Tuning a helical minibinder against a barnacle polymerase

The starting design is a 63-residue minibinder with three helices, the first two of which make most of its contacts. Its target is the RNA-directed DNA polymerase from the mobile element jockey of Amphibalanus amphitrite, possibly just one domain of it.

Target sequence: MLHILRTHIRPVLEYASVVWNTGYIDDLRSLEAVQRLWTRHIKDLQNMEYGDRLRQLNLFSVKGRLIRSDLIKCWKIFHSPGPIKPSDLWELSSERRTRGHQLKITVRRCQLDTRSRFFSERVVNEWNALPDSTVTSTSLAEFKSSLLKVLGDRLFDYFV

Starting design: QDDEDDEDEEINFLILLALAKEYKKSKNPSRREKIMDVIPEIMQNPDEMSPDEAIAKLEKVIQ

Here is the predicted structure of the unmutated complex.
Amino acid sequence: MLHILRTHIRPVLEYASVVWNTGYIDDLRSLEAVQRLWTRHIKDLQNMEYGDRLRQLNLFSVKGRLIRSDLIKCWKIFHSPGPIKPSDLWELSSERRTRGHQLKITVRRCQLDTRSRFFSERVVNEWNALPDSTVTSTSLAEFKSSLLKVLGDRLFDYFV
Amino acid sequence: QDDEDDEDEEINFLILLALAKEYKKSKNPSRREKIMDVIPEIMQNPDEMSPDEAIAKLEKVIQ
């Protein structure tokens, strides 16, 4: 049983993390609810609002972890060699802008932001909004550090 | 090193989603309690918890 789970589950999970599973929203809300419940059991925090509990614990919300994870994955696809190329997922915008960065992804007009479940669709607006200095980070460590500053308090915004 | 850590974080996040799904599904109070004990261990130690460790915790809860 254990060997079968490790042999078969791990490759499936790794593959899904690259191409992204579209069934996440209810599961994400459930995980947020479990974290909300769990953090209420911590001594001296039980009467504190959930977002404030997260800030006190320096613990990102589930929503914040998703946004951070999506942007890191997007940066790695653009800047690191790997099996997935940007052209497999996205079309780069040919429009020049006076602000923002040079790796903007084309936003399709018929895309529904509030219902986008695919990683490659939901990340686009967040990626396009990043500052140039963040997108042009020269290493993953630099990107992660810059991203924390850019996201700020959004890392503690949570699913209801 | 950083790439491997990020992959482990992604796998652990998927394992956390599986645990949350099991929590929602289960009517067994003992199983729900075990899940509530396991999820924080994974969430608080993302850099120190290997996917194999997290998978083992998931299997212990399921069975």

At the acidic start of the binder's first helix, Asp6 forms salt bridges with target Lys76 and Lys144, and Glu9 with target Arg68. Further along, binder Phe13, Leu16, Leu17 and Ala20 gather around target Leu31, while binder Lys21 pairs with target Asp27. The second helix lies across target Val34, Leu37 and Trp38.

All structures and outcomes here come from computational predictions assessed at the interface, and none is measured. Each trial makes swaps in the binder and is compared with the parent, the best design up to that point.

What happens with p.Ile39Tyr, p.Pro40Tyr and p.Met43Leu, all in the second helix? The variant ranks worse. In the parent, Ile39 touches target Leu31 and Val34, Pro40 meets target Trp38, and Met43 meets target Gln35. Two added rings may crowd this face, but the variant cannot be placed reliably, so its contacts are unknown.

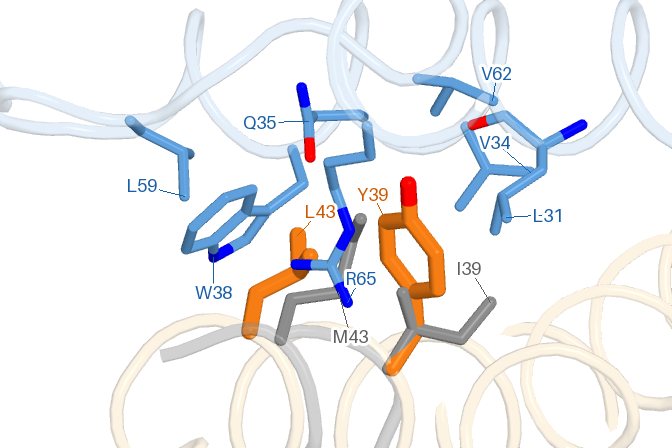
Binder p.Met43Leu and p.Ile39Tyr, laid onto the parent's pose near target Leu31, Val34 and Gln35, with old side chains gray, new ones orange and target residues blue. Dashes in these pictures mark polar contacts in a single prediction; the text follows the consensus of the predictions, so the two can differ.

How do p.Glu10Asp, p.Phe13Leu and p.Glu59Ala fare? Predicted binding is weaker, and the pose is uncertain. Binder Glu10 originally grazes target Lys73, and Glu59, in the third helix, touches target Leu5. Binder Phe13 spans target Leu28, Leu31, Val62 and Arg65, a space that leucine might underfill, though the swaps are not tested separately.

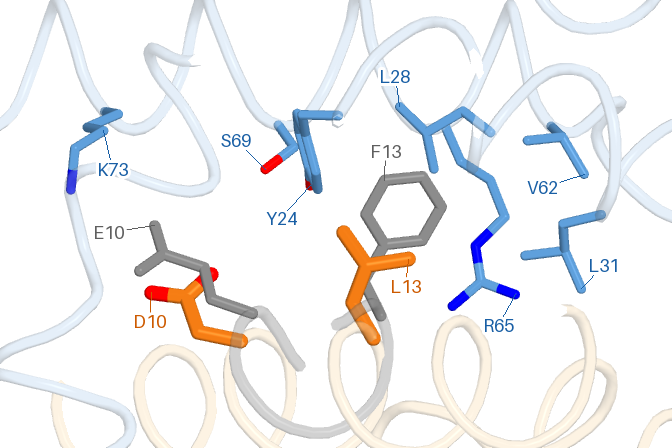
Binder p.Phe13Leu and p.Glu10Asp with target Leu28, Leu31, Val62, Arg65 and Lys73.

What does p.Met36Ser do by itself? It is predicted to impair binding. The parent's methionine, in the second helix, lies against target Val34, Leu37 and Trp38. No dependable pose emerges for serine, but a short polar side chain probably cannot cover this hydrophobic patch.

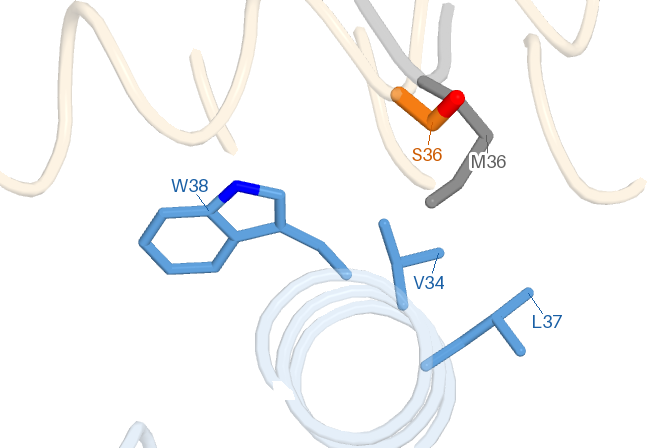
Binder p.Met36Ser beside target Val34, Leu37 and Trp38.

What comes of p.Asp3Glu, p.Asp6Glu, p.Ile11Gln and p.Leu14Ala in the first helix? Predicted binding is about the same, so the parent stays. Binder Glu6 keeps the bridge to target Lys144, loses that to Lys76 and reaches Ile72. Binder position 3 remains marginal, and position 11 gives up its faint contacts. Binder Ala14 meets target Ala16 instead of Leu13 and Ser17, while binder Ile15 picks up target Leu13. Gains and losses may simply cancel.

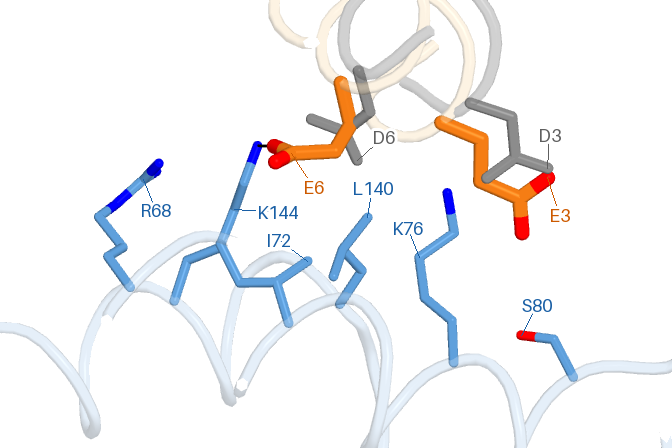
Binder p.Asp6Glu and p.Asp3Glu near target Ile72, Lys76, Leu140 and Lys144.

Where do p.Glu10Asp, p.Ile39Ser and p.Pro40Ala leave the design? It is predicted to bind worse, with no trustworthy placement. All three side chains shrink. Serine and alanine offer less nonpolar surface for target Leu31, Val34 and Trp38, which is a plausible but unconfirmed cause.

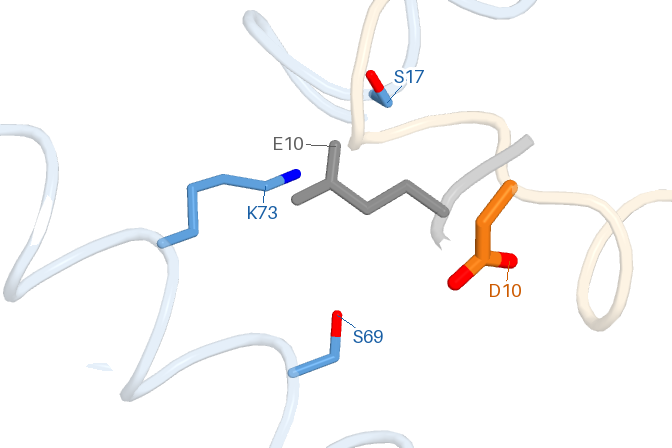
Binder p.Glu10Asp, laid onto the parent's pose near target Ser17, Ser69 and Lys73.

What follows from p.Asp3His, p.Glu10Ile and p.Ile39Val? They are predicted to destabilize the complex. The first two remove negative charges near target Lys76 and Lys73, and the third trims a side chain that touches target Leu31 and Val34. Either effect could matter, and the pose is too doubtful to distinguish them.

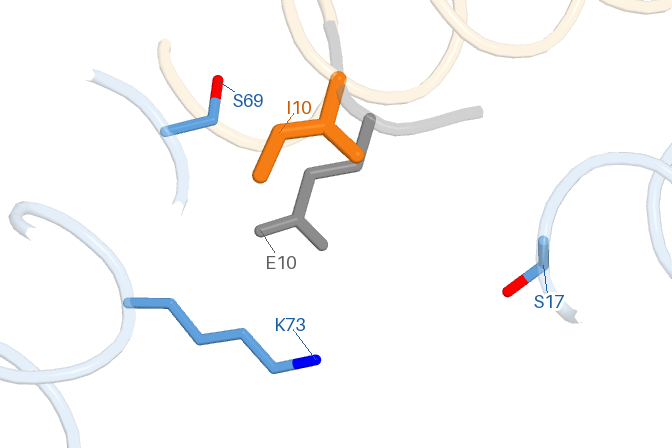
Binder p.Glu10Ile with target Ser17, Ser69 and Lys73.

How does the binder respond to p.Asp6Gln, p.Leu17Tyr and p.Pro51Asn? It ranks worse, and its position on the target is unresolved. Neutral glutamine cannot make Asp6's salt bridges, and tyrosine may be too bulky for Leu17's place among target Tyr24, Asp27, Leu28 and Leu31. The parent's Pro51, in the third helix, only brushes target Arg10.

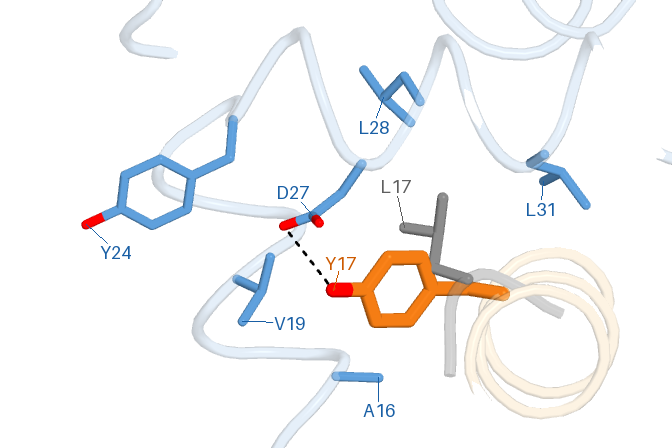
Binder p.Leu17Tyr among target Tyr24, Asp27, Leu28 and Leu31.

What about p.Asp6Glu, p.Leu16Ala and p.Lys24Tyr in the first helix? Predicted binding is much stronger, and this variant becomes the parent. Binder Glu6 bridges target Arg68 and Lys144 and touches Ile72, while the smaller Ala16 still meets target Leu31. Where binder Lys24 skimmed target Asp26 and Ser30, the tyrosine rests on Ser30, Ala33 and Val34. Binder Met43 also trades its contact with target Gln35 for a backbone hydrogen bond to Arg65. A ring plausibly suits the small target side chains beside position 24, but credit belongs to the group.

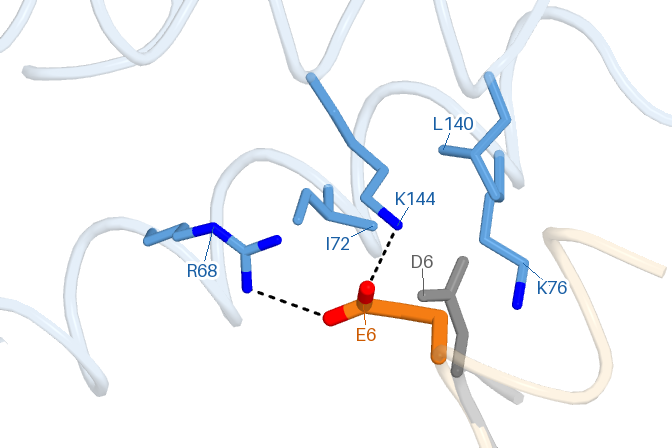
Binder p.Asp6Glu near target Arg68, Ile72, Lys76 and Lys144.

What is the effect of p.Asp3Ser, p.Lys21Asp and p.Tyr23Arg? The variant is predicted to bind far worse and has no reliable pose. Binder position 3 loses an acid near target Lys76, position 21 gains one near target Asp27, and a charge replaces the ring against target Val34. Repulsion and lost hydrophobic contact may both contribute.

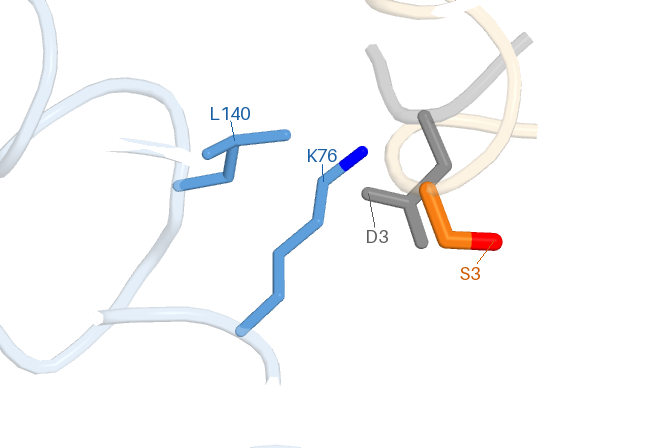
Binder p.Asp3Ser near target Lys76 and Leu140.

How do p.Ala16Leu, p.Tyr24Leu and the loop swap p.Pro46Phe turn out? They rank far worse. Binder Leu16 touches target Leu31 just as alanine does, Leu24 keeps target Ser30 and Val34 but misses Ala33, and Phe46 settles against target Arg65. Elsewhere, binder Glu6 loses target Arg68, Phe13 loses Val62, and Tyr23 moves from Val34 to Leu37. Changes so widely spread suggest that the first helix sits differently.

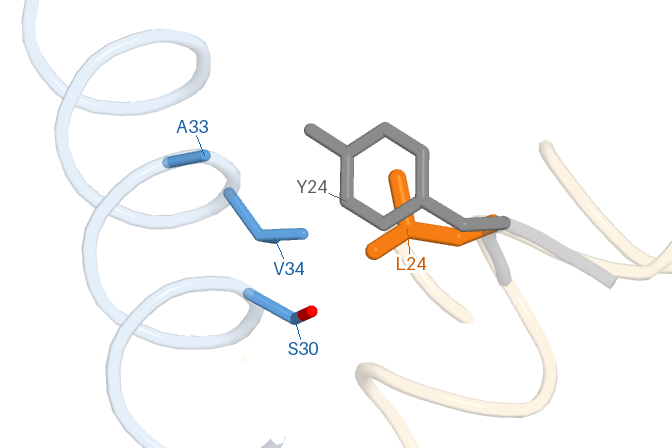
Binder p.Tyr24Leu with target Ser30, Ala33 and Val34.

What does p.Pro40Arg do alone in the second helix? It is predicted to improve binding and is carried forward. Both side chains touch target Trp38, and binder Tyr24 even loses target Ala33, so the contacts do not explain the gain. Arginine can lie favorably along an aromatic ring and suits a helix better than proline, either of which might help.

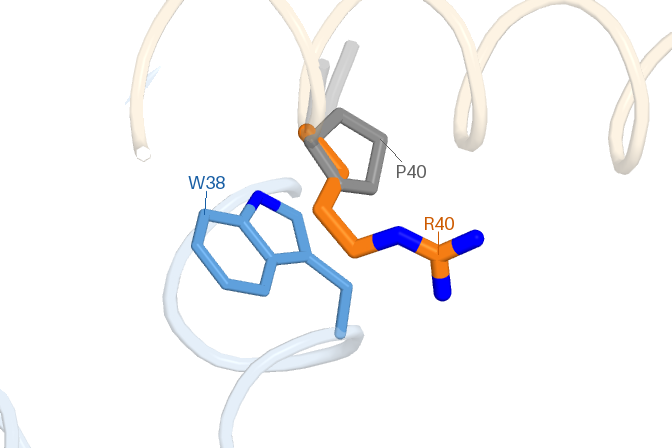
Binder p.Pro40Arg beside target Trp38.

How does the single swap p.Met36Leu compare? Predicted binding is far weaker. The parent's methionine touches target Leu37 and Trp38, whereas leucine retains only Trp38, and a new contact between binder Asp2 and target Leu140 does not compensate. Taken with the serine result, this suggests a need for methionine's flexible reach as well as its hydrophobicity.

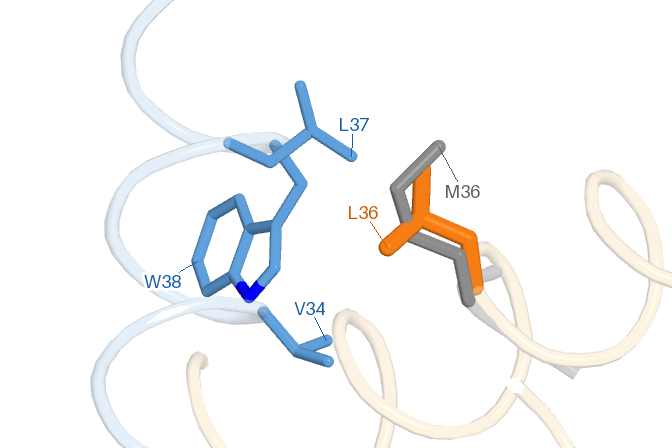
Binder p.Met36Leu near target Val34, Leu37 and Trp38.

What results from p.Glu10Asp, p.Leu14Ala, p.Lys21Arg and p.Tyr24Phe? They are predicted to stabilize the complex, and all four enter the parent. Binder Asp10 keeps the salt bridge to target Lys73 and adds a hydrogen bond to Ser69. Binder Arg21 bridges target Asp27, where the parent's lysine touched target Tyr15. Binder Phe24 covers target Ser30, Val34 and, once more, Ala33, while Ala14 gives up target Ser17 and Trp20. The added polar pairings may outweigh that loss. Asp10 also appeared in two lower-ranking variants, a reminder that a group's outcome cannot be assigned to each member.

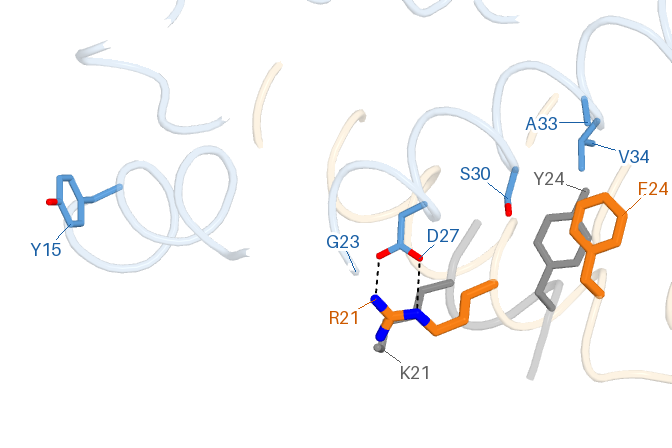
Binder p.Tyr24Phe and p.Lys21Arg with target Asp27, Ser30, Ala33 and Val34.

Where do p.Asp8Tyr, p.Glu9Asp, p.Met36His and p.Arg40Val lead? The design ranks far worse and cannot be positioned with confidence. The parent's Asp8 has no lasting target contact, but shortening Glu9 could strain its bridge to target Arg68. The other two swaps replace long side chains at target Trp38, at positions where single swaps have already mattered.

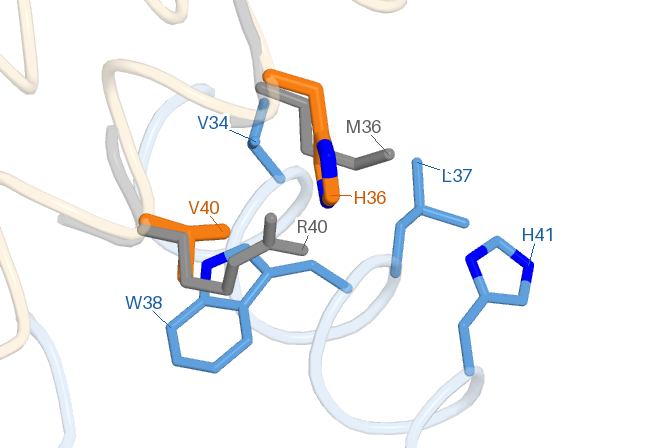
Binder p.Met36His and p.Arg40Val, laid onto the parent's pose near target Val34, Leu37, Trp38 and His41.

What does p.Pro46Met do in the loop? Predicted binding is essentially unchanged, and the parent is kept. Methionine lies against target Arg65, which proline only grazes, so a fuller contact here apparently adds little.

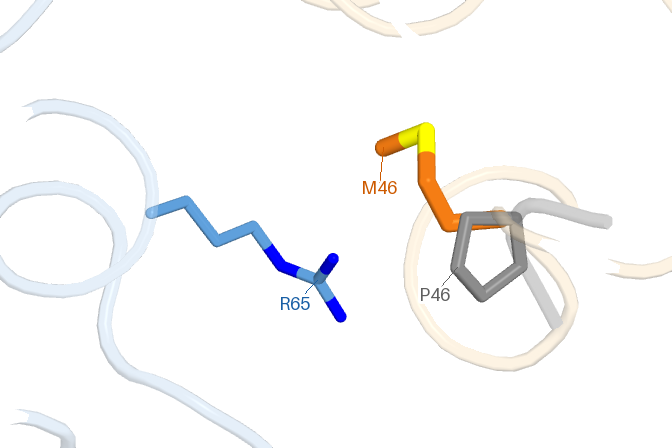
Binder p.Pro46Met beside target Arg65.

What happens with p.Ala16Leu, p.Leu17Ile and p.Gln44Leu? They are predicted to impair binding greatly. Binder Leu16 still touches target Leu31, but Ile17 loses Leu31 and picks up target Val12. Binder Leu44 makes fuller contact with target Trp38 than glutamine did. Meanwhile binder Asp10 loses its bridge to target Lys73, Glu6 its packing against Lys144, and Phe24 its contact with Ala33. Both variants that restore Leu16 rank far worse, hinting at crowding, though neither isolates it.

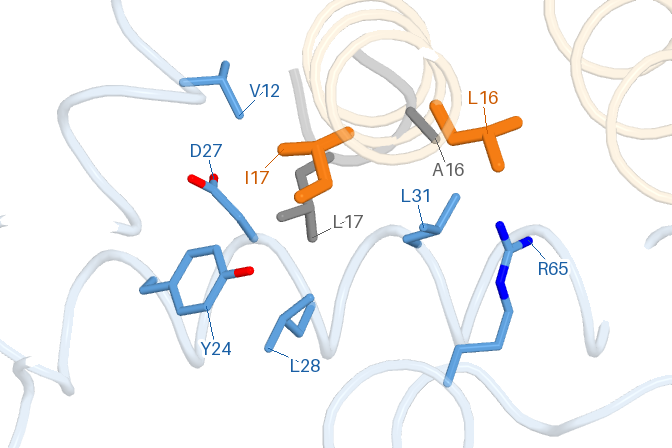
Binder p.Leu17Ile and p.Ala16Leu near target Val12, Tyr24, Asp27, Leu28 and Leu31.

The best design overall carries p.Asp6Glu, p.Glu10Asp, p.Leu14Ala, p.Leu16Ala, p.Lys21Arg, p.Lys24Phe and p.Pro40Arg. It ranks far better than the start, and its interface is predicted with confidence.

Final design: QDDEDEEDEDINFAIALALAREYFKSKNPSRREKIMDVIREIMQNPDEMSPDEAIAKLEKVIQ

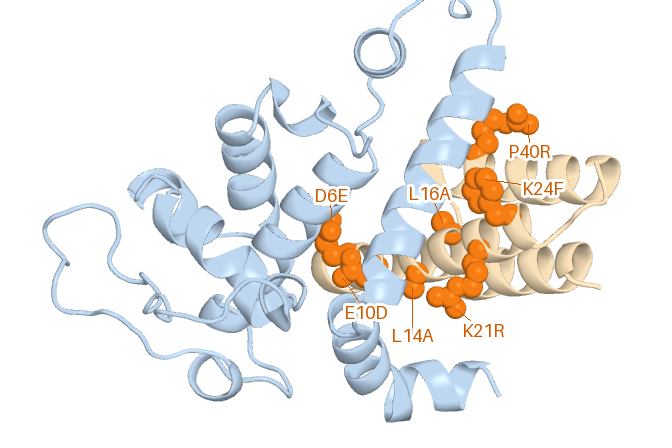
The final complex, with the target pale blue, the binder pale orange and side chains that differ from the start as orange spheres.

For this target, the predictions favor a hydrophobic center flanked by matched charges. Acids at binder positions 6, 9 and 10 face target Lys144, Arg68 and Lys73, and arginine at 21 faces target Asp27. Binder Phe13 and Leu17 cover target Leu28 and Leu31, with small alanines at 16 and 20 alongside. Binder rings at 23 and 24 and Ile39 surround target Val34, while binder Met36, Arg40 and Met43 meet target Trp38.

The clearest preferences, from single swaps, are for methionine over serine or leucine at binder position 36 and arginine over proline at 40. Less certainly, since the evidence comes from grouped swaps, the predictions disfavor removing the first helix's target-facing acids, placing an acid at 21, enlarging 16, replacing the rings at 13, 23 or 24 with nonaromatic side chains, and reshaping Leu17 or Ile39.